Q: An isoleucine on a helix of ribosomal protein bS6, from a Zixibacteria bacterium, sits beneath several side chains of a nanobody. Here are the two chains, with the nanobody numbered sequentially.

Target: MRKYESTYILDPSLEANTIEERITKFNSTIISNGGNIIKLDRWGVRNLAYPIAGKSQGFYVLTLFEGKKETLVELERAYRLDEQVLRHLTIVLEKKQLKVLEKARESAPQA

Starting binder: DVQLQASGGGSVQAGGSLRLSCVASQNITTILTLGWYRQVPGSQRERVALIFEDKTYYAGSVEGRFTISRDNAKNSIYLQMNNLKPEDSAVYYCRAINGDSYWGQGTQVTVSS

Predicted structure:
């Protein structure tokens, strides 16, 4: 099991229900292929650094998960097959990146 | 750190039911990933059921027979196990993921034919 940080960008014109259906699909892909989701951030509509398919904005989603190589392969396949995904990038988290994430988790509000 | 205390295991005949409970040492409302795993001697732990947010996921071998649930007010996770089979015999562990993984101590389930 390795930890991954995955960012993907959806068409910003999608309705909220459609965005949630995509998020659910990708989460289910992770989980059904041996992964577990650690954190999910819906960043919302943001400017793109450069236009993609004529669009200057996208809906950003960041997912922190643990998984096997198969988990990553199937997730990236699911991104490539979905025409509403404008861009995606998944990186493996190394020991020092995990230490930074642990510190952020420790500073989260207690309640 | 989240400390988890599992209970509710026991011996039953095939076709019977058991309900496992797992009590957390702190509020679980903000924990996004909770699960039940099982292990037979000589094998690795296998995931049986998982809750992520409001969605549930099951291993194919238990789907339709087992139900995972959470009660945030009681800081508890449950596994309702129906129509039990001898191959369901294992030590069952609850798990919470909150950056790191936290595990319960396990509770034995034994199903006789």

What surrounds that isoleucine?

A: Target Ile31 lies beside a strand running from Asn36 through Leu40, with charged Arg42, Glu66 and Arg105 around the site. All structures and binding effects here are model predictions, not experimental findings. Each design makes swaps in the binder and is compared with the best so far, the reference.

Q: What does threonine 33 to tryptophan do in CDR1?

A: It is expected to hurt. Thr33 hydrogen-bonds to the backbone of target Ile37, whereas the tryptophan design has no reliable placement. The large ring probably cannot fit against the strand.

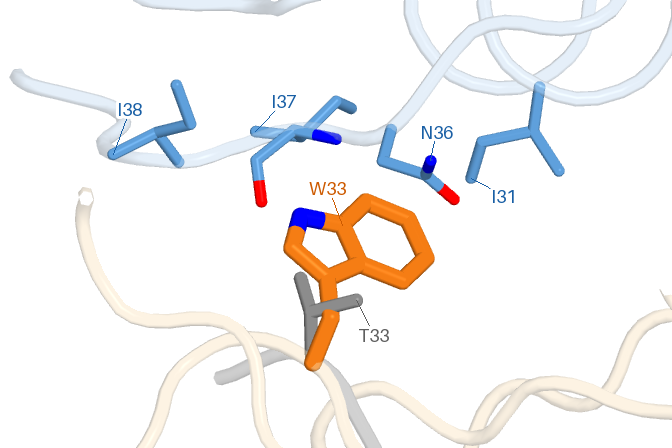
Threonine 33 to tryptophan, overlaid on the reference near target Ile37, with the old side chain gray, the new orange and target residues blue. Each close-up shows one of several predicted models, with close polar atoms joined by dashes; the text follows the consensus of the predictions, so the two can differ.

Q: And leucine 50 to arginine, in CDR2?

A: A weaker binder is expected. Leu50 rests on target Ile31, and with arginine the docking becomes uncertain. A charge likely suits this greasy patch poorly.

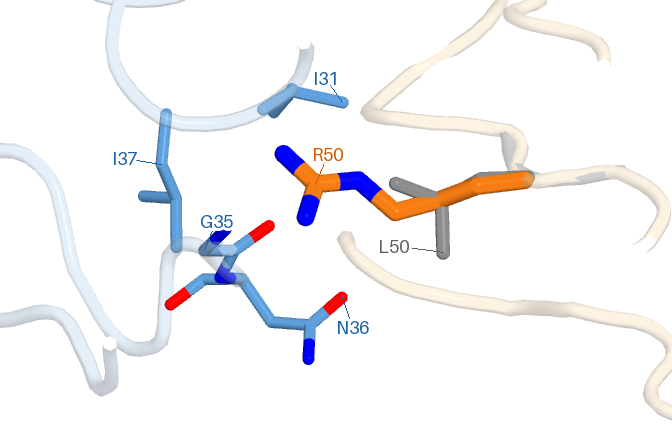
Leucine 50 to arginine, overlaid on the reference near target Ile31.

Q: What about leucine 50 to methionine?

A: Predicted binding is about the same. Methionine, also nonpolar, covers target Ile31 as leucine does. The reference keeps leucine.

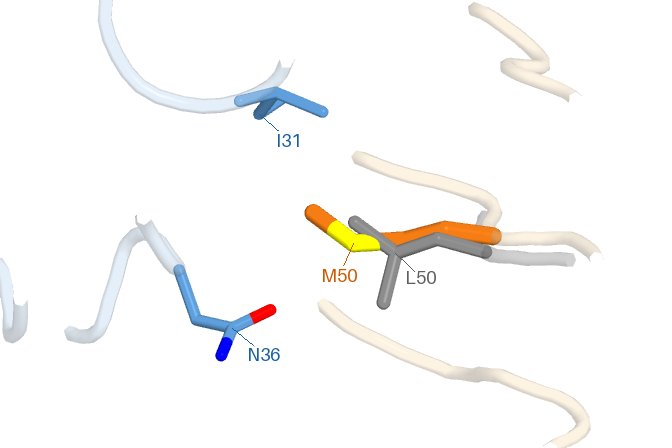
Leucine 50 to methionine, beside target Ile31 and Asn36.

Q: How does aspartate 100 to leucine fare in CDR3?

A: That is expected to hurt. Asp100 forms a salt bridge with target Arg105, though near the like-charged Glu102. Leucine leaves the pose unsettled, perhaps because these surroundings are so polar.

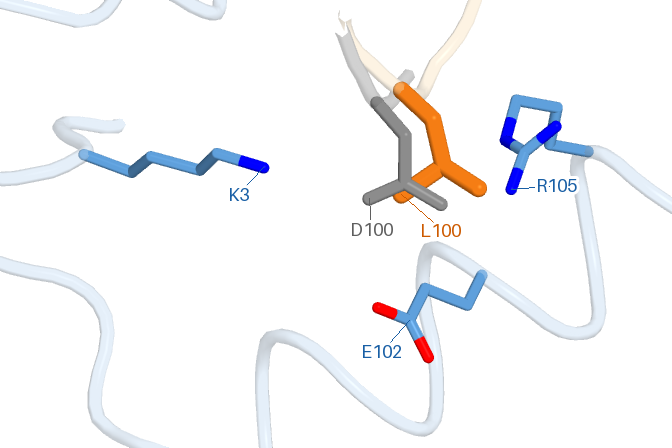
Aspartate 100 to leucine, overlaid on the reference near target Glu102 and Arg105.

Q: Suppose glutamate 53 to tryptophan, lysine 55 to serine and aspartate 100 to glutamine come together?

A: The design is expected to be a weaker binder. The original residues pair with target Arg42, lean on Thr24 and pair with Arg105, respectively. No dependable pose emerges, and the blame cannot be divided.

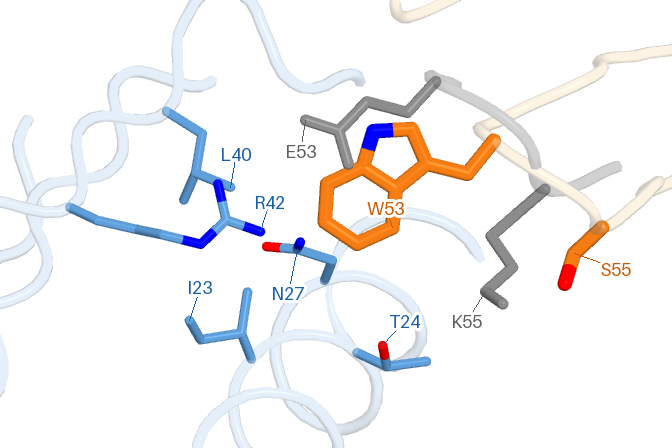
Glutamate 53 to tryptophan and lysine 55 to serine, near target Arg42 and Thr24.

Q: What comes of glycine 99 to tyrosine?

A: A much stronger binder is expected, and it becomes the reference. Glycine offers a backbone hydrogen bond to target Lys3; tyrosine lies against target Lys39, Leu64 and Glu102. The added surface plausibly outweighs the loss of binder Tyr57's hydrogen bond to target Ser28.

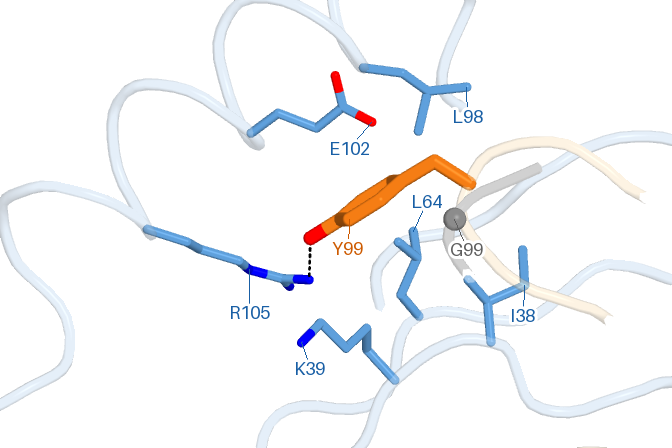
Glycine 99 to tyrosine, among target Lys39, Leu64 and Glu102.

Q: Now leucine 50 to phenylalanine, tyrosine 57 to phenylalanine and isoleucine 97 to leucine?

A: Together they are expected to hurt. Both phenylalanines still meet target Ile31, but position 57 leaves Ser28. Leu97 keeps target Asn36 and Ile38 and adds Glu66, while binder Phe52 loses target Leu40. Shape may matter as well as hydrophobicity.

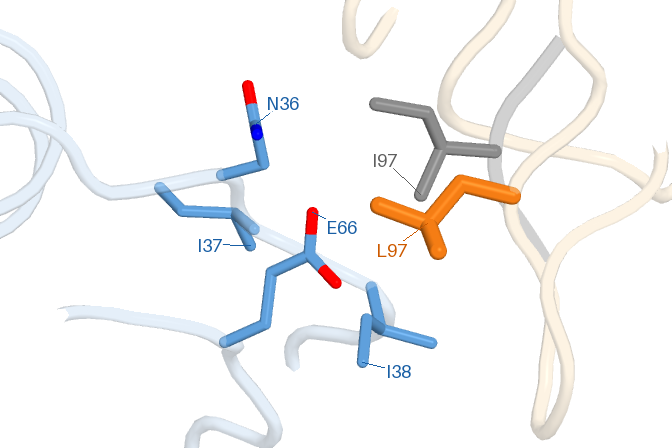
Isoleucine 97 to leucine, near target Asn36, Ile38 and Glu66.

Q: And threonine 33 to glutamine, glutamate 53 to aspartate and isoleucine 97 to glycine?

A: This is expected to be a far weaker binder. The swaps disturb contacts with target Ile37, Arg42 and Ile38 at once, and no convincing arrangement remains to show which matters most.

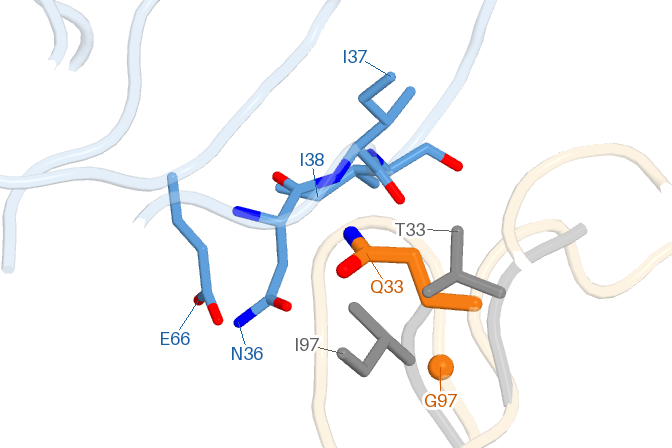
Threonine 33 to glutamine and isoleucine 97 to glycine, overlaid on the reference near target Ile37 and Ile38.

Q: What of leucine 32 to aspartate, threonine 33 to phenylalanine and arginine 95 to histidine?

A: They are expected to hurt badly. In the reference, these positions touch target Lys39, bond to Ile37 and form a salt bridge with Glu66. The new placement is unreliable; a ring at 33 may crowd the strand again, though nothing isolates it.

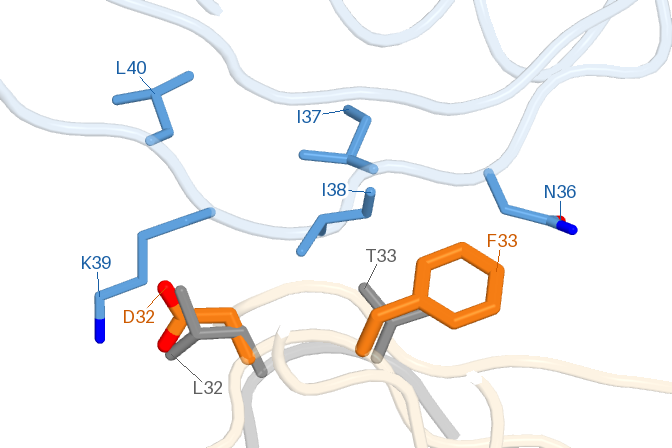
Leucine 32 to aspartate and threonine 33 to phenylalanine, along target Asn36 to Leu40.

Q: How about leucine 32 to phenylalanine, isoleucine 97 to serine and tyrosine 99 to valine?

A: Expect a much weaker binder. Position 32 loses target Lys39, and Ser97 trades packing on Asn36 and Ile38 for a hydrogen bond to Asn36, which binder Arg47 stops bonding. Val99 touches target Leu98 and Glu102 but leaves Lys39 and Leu64. Reduced packing overall is a plausible cause.

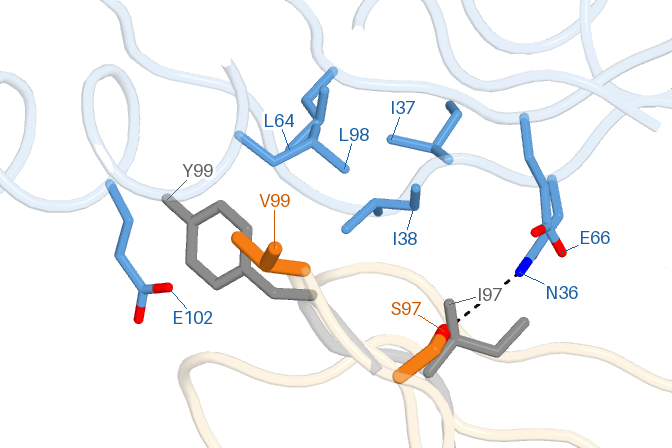
Isoleucine 97 to serine and tyrosine 99 to valine, near target Asn36 and Glu102.

Q: What happens with phenylalanine 52 to leucine?

A: The swap is expected to help, and joins Tyr99 in the reference. Phenylalanine contacts target Ile37 and Leu40; leucine keeps Ile37 and meets Asn27 instead. The smaller side chain may sit better between helix and strand.

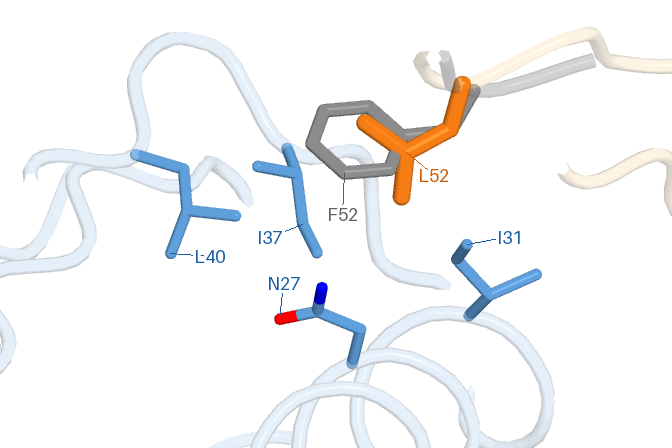
Phenylalanine 52 to leucine, near target Asn27, Ile37 and Leu40.

Q: And asparagine 98 to tyrosine?

A: Little change is expected. Either residue only grazes target Ile38, so the ring seems to add nothing. Asparagine stays.

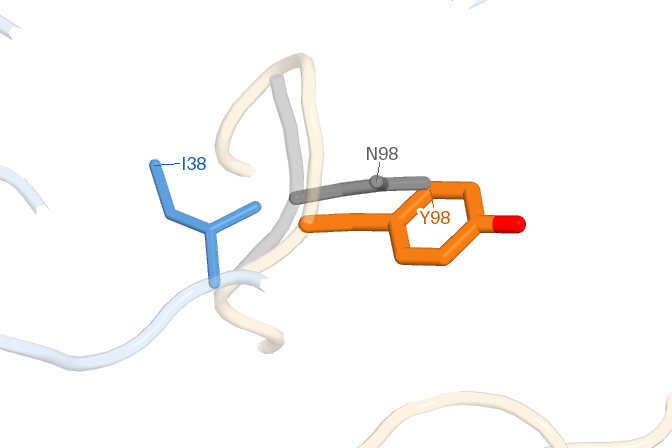
Asparagine 98 to tyrosine, near target Ile38.

Q: What does isoleucine 97 to glutamine do?

A: It is expected to hurt considerably. Isoleucine sits against target Asn36, while glutamine merely brushes Asn36, Ile38 and Glu66. A branched, nonpolar side chain apparently fits here better than a flexible polar one.

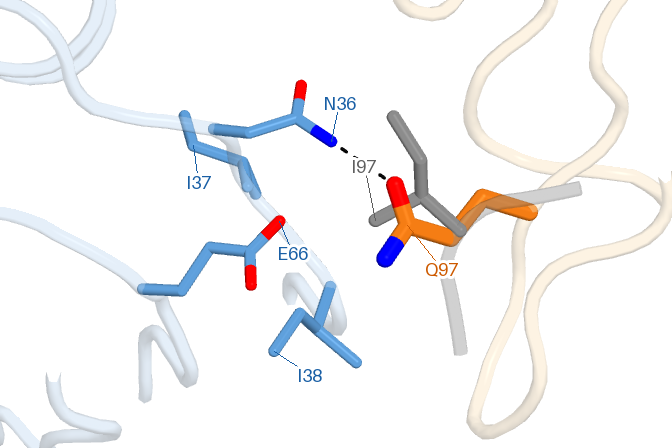
Isoleucine 97 to glutamine, near target Asn36, Ile38 and Glu66.

Q: And glutamate 53 to tyrosine?

A: The result is expected to be a far weaker binder. The salt bridge to target Arg42 gives way to a glancing contact with Leu40, and binder Tyr37 loses its hydrogen bond to target Asn36. The charge pair looks important.

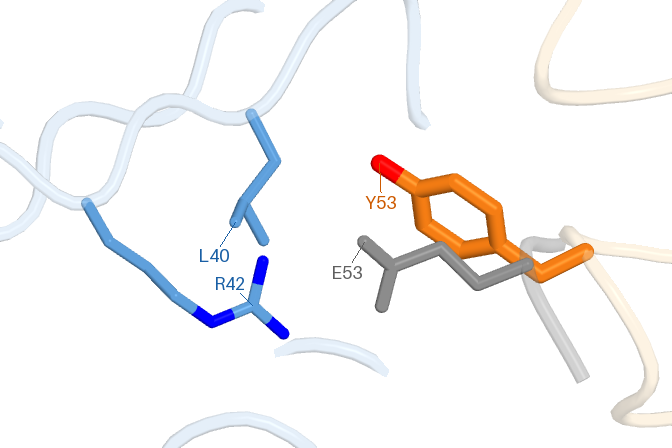
Glutamate 53 to tyrosine, near target Leu40 and Arg42.

Q: What about leucine 32 to phenylalanine alone?

A: Binding is predicted to hold level, so leucine stays. The ring keeps target Ile37, Lys39 and Leu40 but drops Ile38. Binder Leu52 shifts from target Asn27 to Ile31, and binder Tyr37 releases target Asn36, with no apparent net cost.

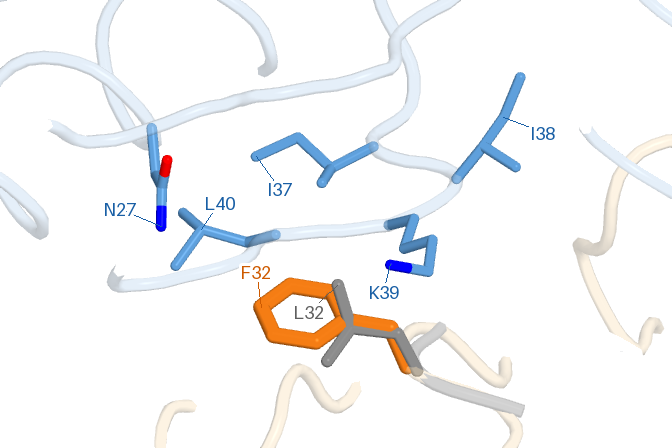
Leucine 32 to phenylalanine, along target Ile37 to Leu40.

Q: Then lysine 55 to glutamine, arginine 95 to aspartate and aspartate 100 to threonine?

A: A much weaker binder is expected, with no trustworthy pose. In the reference, Lys55 skims target Thr24, Asp100 lies near target Glu102, and Arg95 pairs with target Glu66. Reversing that last charge could cause repulsion, though the swaps are not separated.

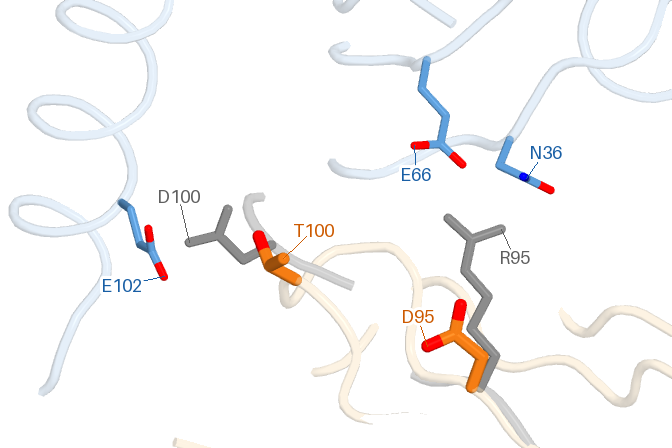
Arginine 95 to aspartate and aspartate 100 to threonine, overlaid on the reference near target Glu66 and Glu102.

Q: How do threonine 33 to asparagine, asparagine 98 to aspartate and tyrosine 99 to glycine fare?

A: They are expected to help, and all enter the reference. Asn33 keeps the bond to target Ile37 and adds one to Asn36; Asp98 still just grazes Ile38. Position 99 gives up target Lys3, Leu64, Leu101, Glu102 and Arg105 for a backbone-to-backbone hydrogen bond with Ile38.

Elsewhere, binder Arg47 and Ile97 lose target Asn36, binder Lys55 settles on target Thr24, and binder Glu53 nears the like-charged target Glu20. Closer pairing with the strand may compensate for the missing ring, but no single swap can take credit.

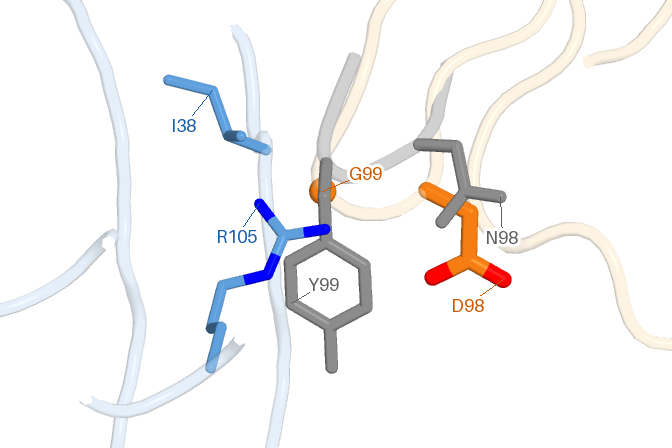
Asparagine 98 to aspartate and tyrosine 99 to glycine, near target Ile38 and Arg105, with the old binder overlaid on the new pose.

Q: And aspartate 100 to glutamine?

A: It is expected to make little difference, so aspartate stays. The salt bridge to target Arg105 vanishes with no lasting replacement. Given leucine's result in the starting binder, polarity may matter more here than charge.

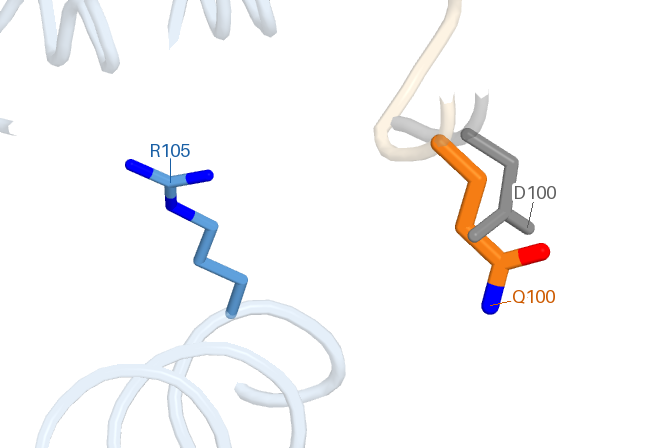
Aspartate 100 to glutamine, near target Arg105.

Q: Which design comes out best?

A: The one carrying Asn33, Leu52 and Asp98, with position 99 back at glycine. It is expected to be a far stronger binder than the start, and its interface is modelled with confidence.

Final binder: DVQLQASGGGSVQAGGSLRLSCVASQNITTILNLGWYRQVPGSQRERVALILEDKTYYAGSVEGRFTISRDNAKNSIYLQMNNLKPEDSAVYYCRAIDGDSYWGQGTQVTVSS

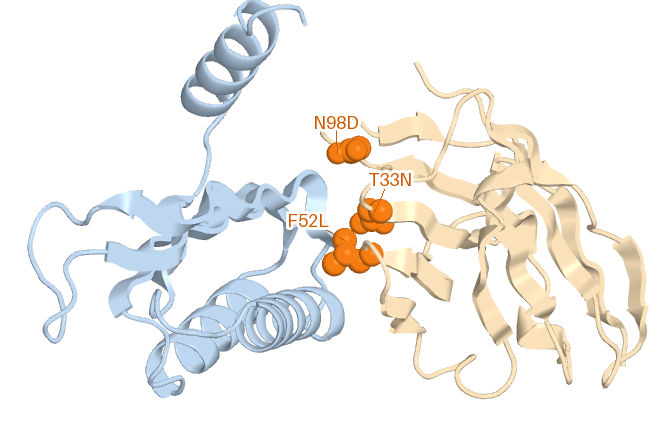
The final complex, target pale blue and binder pale orange, with side chains that differ from the start as orange spheres.

Q: So what does this target want?

A: The predictions favor nonpolar cover for target Ile31, from binder leucine or methionine at 50 alongside Tyr57, with Arg47 bonding to the nearby target backbone. Along the target strand, they favor binder leucine or phenylalanine at 32, a small hydrogen-bonding residue at 33, leucine at 52 and isoleucine at 97. Binder Glu53 should face target Arg42. Position 99 can pack through tyrosine or, alongside Asn33 and Asp98, bond to the strand through glycine.

They disfavor bulk at binder position 33, arginine at 50, tyrosine at 53, glutamine at 97 and leucine at 100.